# Side-chain edits in a minibinder against the UPF0102 protein SAMN02799622_03723

A tryptophan projecting from a largely hydrophobic helix was the landmark of the site studied on SAMN02799622_03723, a UPF0102 protein from Hyphomicrobiales. A neighbouring strand and loop residues completed the surface offered to a 70-residue helical minibinder. All structures and binding outcomes described here were predictions, with no experimental measurements behind them.

Target sequence: MNGALPDRTARRRAAYRRGHYAEWLALAALMLKGYWPIGRRVSIAGGEIDLVVQRWNTIVFVEVKARAKRDDARDAINAAKRRRFSRAVRAWIGRNGWCSGATFRADAVFVGAREWPAHVEQIFTIEGL

Starting binder: MSPIRRFFFRFQRAARRYQRRRGLPPPEPLDEALLRRIDADPEAVFREIVRRYDLDPDALAELIRAVFAE

Co-folded model of the target and the binder:
């Protein structure tokens, strides 16, 4: 794998497997902080939410980034993506009335191939809450 | 039982099944001393377990999935 140009198919498979492991590792990291999963790969209102977790009265909507460097992933969250994410969150809250009065937050978890997940709280403000 | 302790209990159960399939000795029990360490710094304890048992990414994902599936 090191040095020479890898096969494009092999590179795609590695990226796919990295994304799959990233979500499970991110979930583990959050559960170890006391968060409990209440949703995964939520697709609603034309947006997607990778994880929804809860601790006490806080519900956190999480984006998982399976990238090698955390700094690059922060630059990738643009206004259009934030609007789609916020729309999905609002729709989710609307379908889950039991969470009335909860505190809502948007977090990111960055997962490298050989590093423990980096959890960044409040990566951006959820629009329209 | 705290959600953090529940994670470790379920993970250990899945790990025990995994290690048995490979002919390896079972993981150490979650005694009171270990539980106190888990309460204080669960991420450090988990990293130690993963490294001690040399779990590859596929195995680790499987074990974590088993915790979530319960």
């Amino acid at each position: 794998m090191n040095g020479a140009l890898p096969d494009r198919t092999a590179r795609r498979r590695a990226a796919y497997r990295r994304g799959h492991y990233a979500e499970w590792l991110a979930l583990a990291a959050l559960m170890l902080k006391g968060y409990w999963p209440i949703g995964r790969r939520v697709s609603i209102a034309g947006g997607e939410i990778d994880l929804v977790v809860q601790r006490w009265n806080t519900i956190v909507f999480v984006e998982v980034k399976a990238r090698a460097k955390r700094d690059d992933a922060r630059d990738a969250i643009n206004a259009a993506k934030r609007r789609r994410f916020s729309r999905a969150v609002r729709a989710w809250i609307g379908r889950n009335g039991w969470c009335s009065g909860a505190t809502f937050r948007a977090d990111a978890v960055f997962v490298g191939a050989r590093e423990w997940p980096a959890h960044v709280e409040q990566i951006f403000t959820i629009e329209g809450l | 039982m705290s959600p953090i302790r529940r994670f470790f209990f379920r993970f250990q159960r899945a790990a025990r099944r995994y290690q048995r399939r490979r002919g390896l000795p079972p993981p150490e029990p979650l005694d009171e001393a270990l539980l106190r360490r888990i309460d204080a710094d669960p991420e450090a304890v988990f990293r130690e377990i993963v490294r001690r048992y040399d779990l590859d990414p596929d195995a680790l994902a499987e074990l974590i999935r088993a915790v979530f599936a319960e």

Each mutant was compared with the parent sequence, meaning the best design at that point. Edited positions always belong to the binder, and the residues they contact to the target.

## I to A at position 4

What I to A at position 4 produced was essentially unaltered predicted binding, and the parent sequence was retained. In the binder's first helix, I4 rested against the target's L32, which alanine only grazed. The full bulk of isoleucine therefore seemed dispensable.

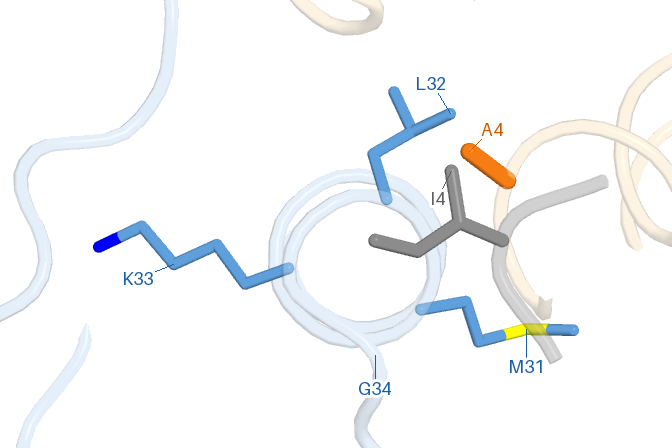
I to A at position 4, with the old side chain in gray, the new one in orange and target residues M31, L32, K33 and G34 in blue. Each close-up shows one of several predicted models, with close polar atoms joined by dashes; the text goes by what most predictions agree on, which may be fewer bonds.

## F to V at position 46

With F to V at position 46, the computed affinity came out behind that of the parent sequence. F46, in the third helix, lay against both L32 and the loop residue W116 of the target. The mutant could not be placed on the target with confidence, perhaps because valine was too short to bridge them.

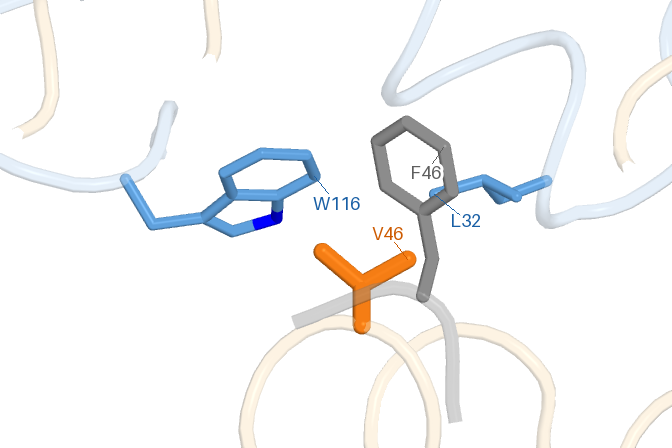
F to V at position 46, beside target residues L32 and W116.

## F to I at position 46

Under F to I at position 46, the interface was predicted to become weaker. Again, no dependable binding arrangement replaced the phenylalanine's contacts with L32 and W116. Isoleucine is larger than valine and strongly hydrophobic, which suggested that the reach and flat shape of the ring mattered as well as its nonpolar character.

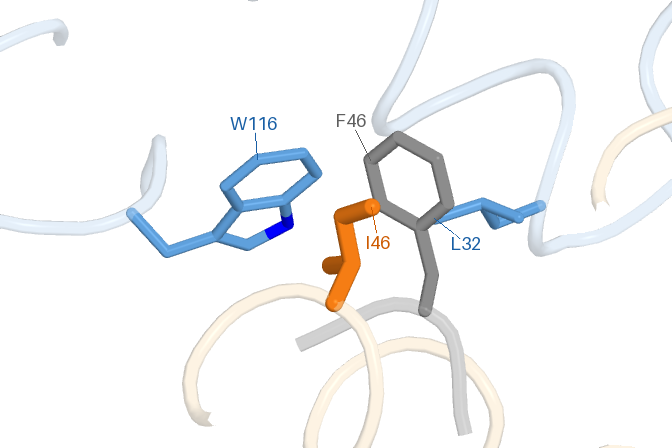
F to I at position 46, with target residues L32 and W116.

## F to Y at position 46

In the predictions, F to Y at position 46 was a large loss for binding. Tyrosine preserved the ring that had met L32 and W116, yet the binder's placement became uncertain. The added hydroxyl may have been crowded, or buried without a hydrogen-bonding partner. The parent sequence kept F46.

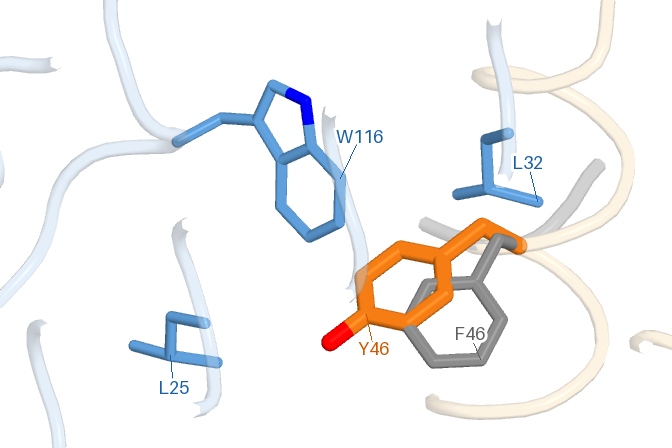
F to Y at position 46, with the mutant superimposed on the parent's pose near target residues L25, L32 and W116.

## F to L at position 8

F to L at position 8 produced weaker modelled binding and was set aside. Both side chains reached from the first helix to the target's L32, so the contacts alone did not explain the difference. The broader aromatic face possibly covered that leucine better.

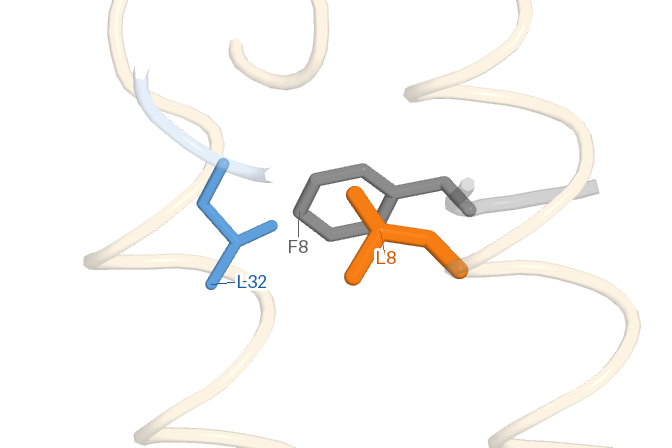
F to L at position 8, next to target residue L32.

## R to E at position 65

The predicted affinity of the mutant with R to E at position 65 came out ahead of the parent's. Arginine and glutamate alike leaned from the fourth helix onto W24, the target's helical tryptophan, and no new contact at this position accounted for the gain. Reversing the charge may have suited a site that includes the target's R17 and R40. E65 was carried forward.

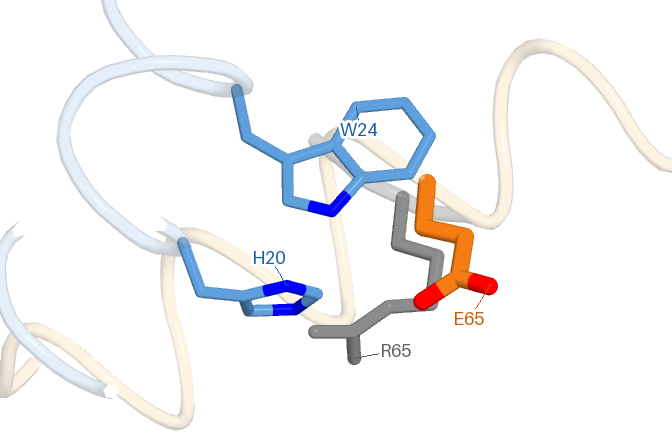
R to E at position 65, with target residues H20 and W24.

## A to K at position 61

Under A to K at position 61, the modelled interface became weaker than that of the new parent sequence. A61, also in the fourth helix, sat against the target's W24, and lysine kept that contact while extending to H20. Fitting a long, charged chain into the place of a methyl group probably cost more than the added contact returned.

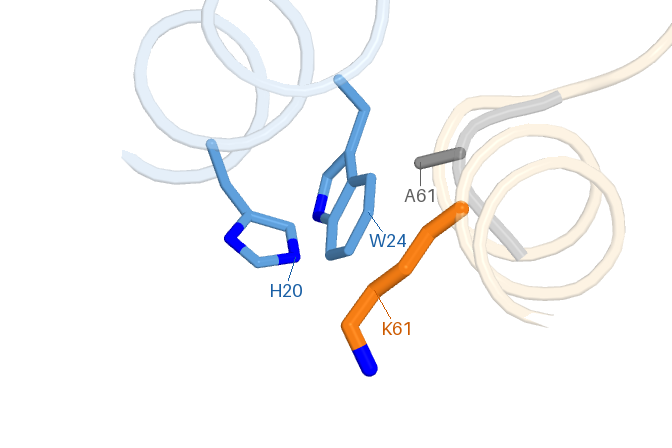
A to K at position 61, beside target residues H20 and W24.

## R to Y at position 47

R to Y at position 47 amounted to a loss for predicted binding. Tyrosine, like arginine, lay against the target's W116 from the third helix, but elsewhere the binder's F68 lost touch with the target's M31. The rigid ring may have shifted the way the binder sat, and R47 was retained.

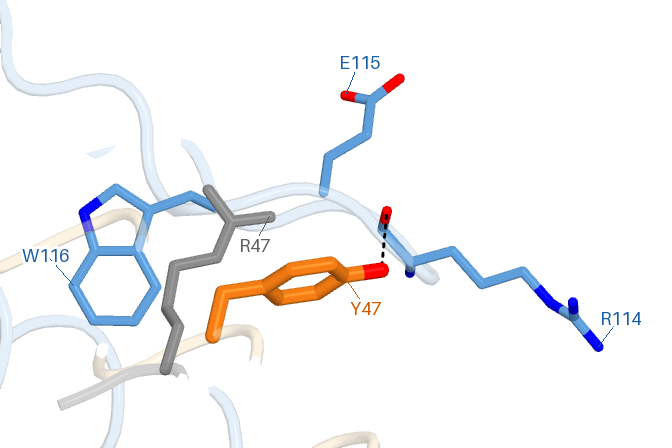
R to Y at position 47, near target residues R114, E115 and W116.

## E to V at position 65

What E to V at position 65 produced was weaker computed binding, so glutamate stayed. Valine still touched the target's W24, indicating that this contact was not the whole requirement. Glutamate had now outperformed both a positive and a neutral residue, consistent with a preference for negative charge, although valine's poor fit to helices could also have contributed.

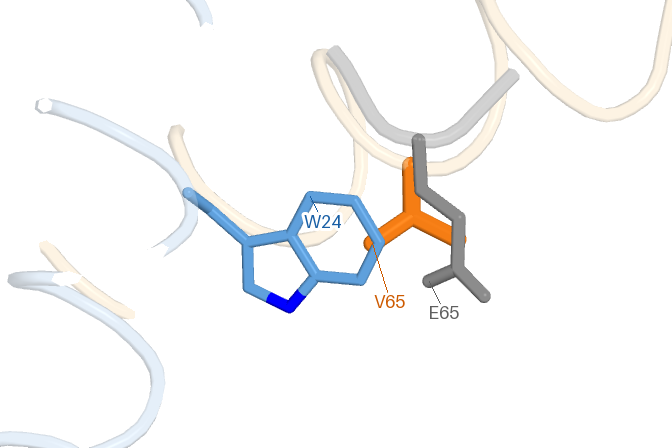
E to V at position 65, with target residue W24.

## F to I at position 7

Set against the parent sequence, F to I at position 7 came out far behind in predicted affinity. F7 in the first helix covered A28, M31 and L32 on the target's helix, whereas the mutant had no reliably modelled position. The small A28 plausibly left a hollow that a phenyl ring could fill and a shorter, branched chain could not.

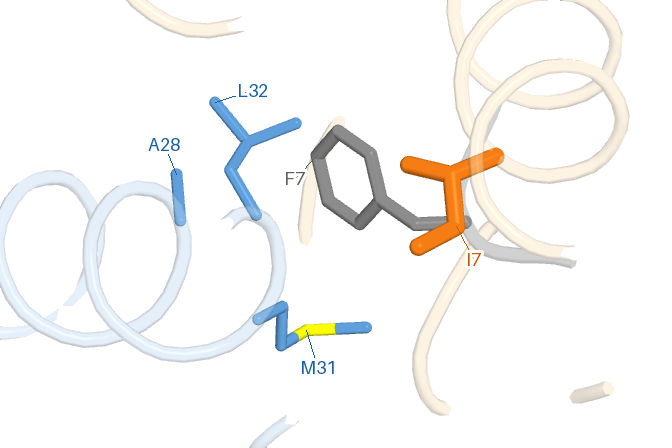
F to I at position 7, facing target residues A28, M31 and L32.

## E to M at position 43

Under E to M at position 43, the interface was expected to become much weaker. In the parent sequence, E43 of the third helix both touched the target's W116 and formed a hydrogen bond with it. Methionine contacted A29, L32 and W116 but gave up that bond, while the binder's I4 and L60 parted from the target's G34 and Y21, respectively. Wider hydrophobic contact apparently could not replace a polar interaction that may have helped orient the binder.

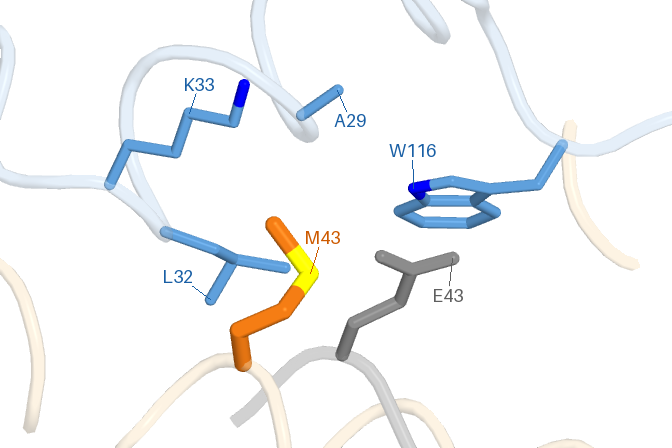
E to M at position 43, among target residues A29, L32, K33 and W116.

## I to V at position 4

As modelled, I to V at position 4 was a gain for binding. Isoleucine had touched the target's L32 and G34, and valine kept only L32. Since alanine had barely reached that leucine and brought no benefit, an intermediate size may have preserved the useful packing while easing crowding near G34. V4 joined E65 in the parent sequence.

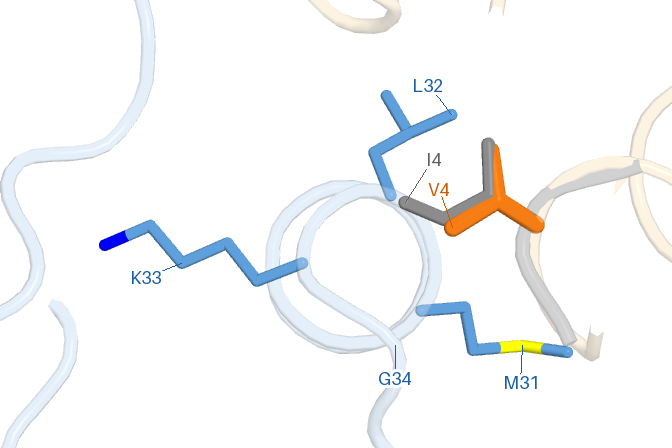
I to V at position 4, with target residues M31, L32, K33 and G34.

## R to V at position 47

R to V at position 47 gave weaker predicted binding and was not kept. Contact with the target's W116 persisted, leaving the cause unclear. With tyrosine and valine both behind it, arginine may have been favored for its flexible length and positive charge, which can pair well with a tryptophan ring.

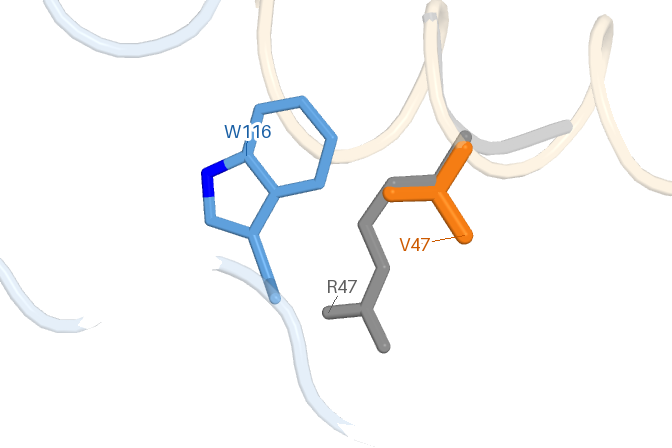
R to V at position 47, beside target residue W116.

## F to Y at position 68

The computed affinity after F to Y at position 68 came out ahead of the parent's. Near the end of the fourth helix, tyrosine maintained the phenylalanine's contacts with the target's W24, L27 and P37 and also reached R40. Its hydroxyl probably suited this polar edge of the site, although no hydrogen bond was modelled. Y68 was carried forward.

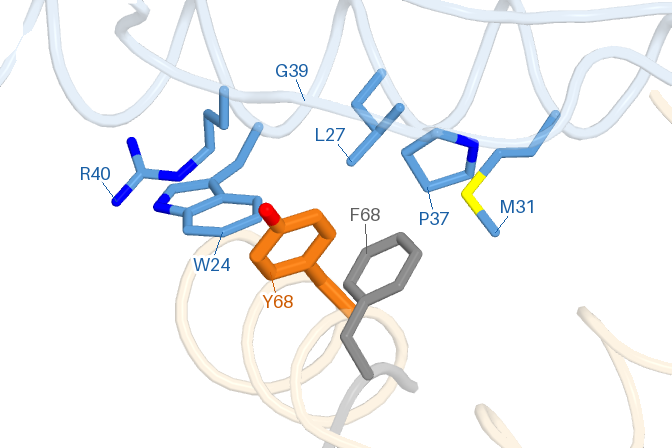
F to Y at position 68, among target residues W24, L27, M31, P37, G39 and R40.

## F to W at position 46

Under F to W at position 46, the predicted interface became far weaker. The binder settled differently, and the tryptophan exchanged L32 and W116 for the target's M31, G34 and W36, with a hydrogen bond to the backbone of M31. The indole was presumably too large for the original space, and its new contacts belonged to a poorer arrangement overall.

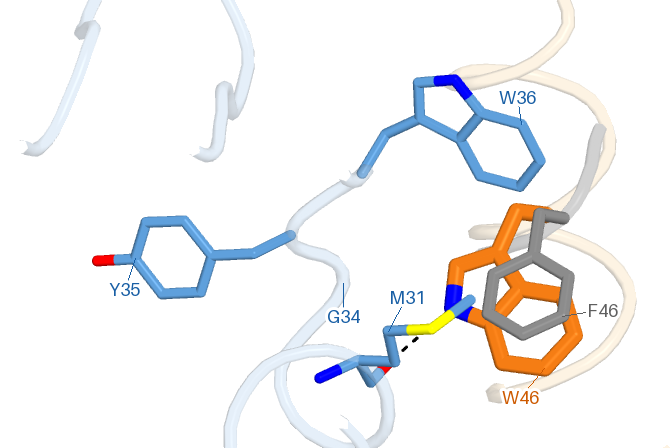
F to W at position 46, with the parent binder superimposed on the new pose near target residues M31, G34, Y35 and W36.

## F to I at position 7, alongside V4 and Y68

Repeated in the updated parent sequence, F to I at position 7 was again a large loss for predicted binding. Without the ring over the target's A28, M31 and L32, no trustworthy complex emerged. The edits at positions 4 and 68 evidently did not compensate.

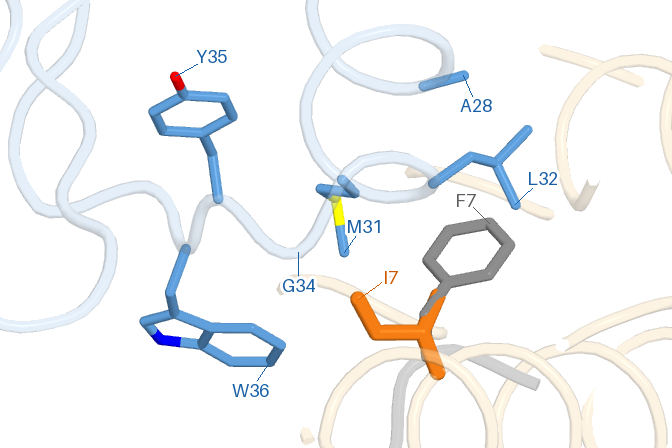
F to I at position 7, with target residues A28, M31, L32, G34, Y35 and W36.

## The resulting design and the target's preferences

The best design combined I to V at position 4, R to E at position 65 and F to Y at position 68. It was predicted to bind far better than the starting binder, through a confidently modelled interface.

Final binder: MSPVRRFFFRFQRAARRYQRRRGLPPPEPLDEALLRRIDADPEAVFREIVRRYDLDPDALAELIEAVYAE

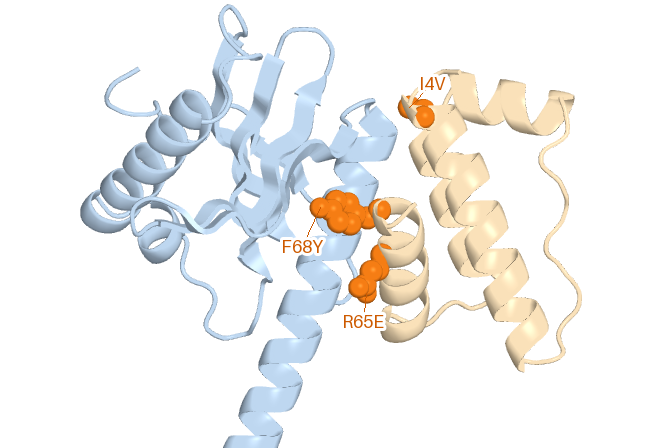
The whole final complex, with the target in pale blue, the binder in pale orange and the side chains that differ from the start as orange spheres.

The predictions favored a binder that gathered phenylalanines around the target's L32. F7, which also covered A28 and M31, and F46, which bridged to W116, appeared to carry the interface, with support from F8. Aliphatic replacements fared worse at each, and position 46 accepted neither tyrosine nor tryptophan. Beside this core, position 4 did best with the modest bulk of valine.

Around the target's tryptophans, the predictions often favored polar groups. W116 was best served by a hydrogen-bonding glutamate at binder position 43 and an arginine at 47, and W24 by a small alanine at 61, a glutamate at 65 and a tyrosine at 68 that extended to the target's R40. The choices to avoid were altering the core rings, placing long positive side chains at 61 or 65, and trading the charged residues at 43, 47 or 65 for more hydrophobic ones.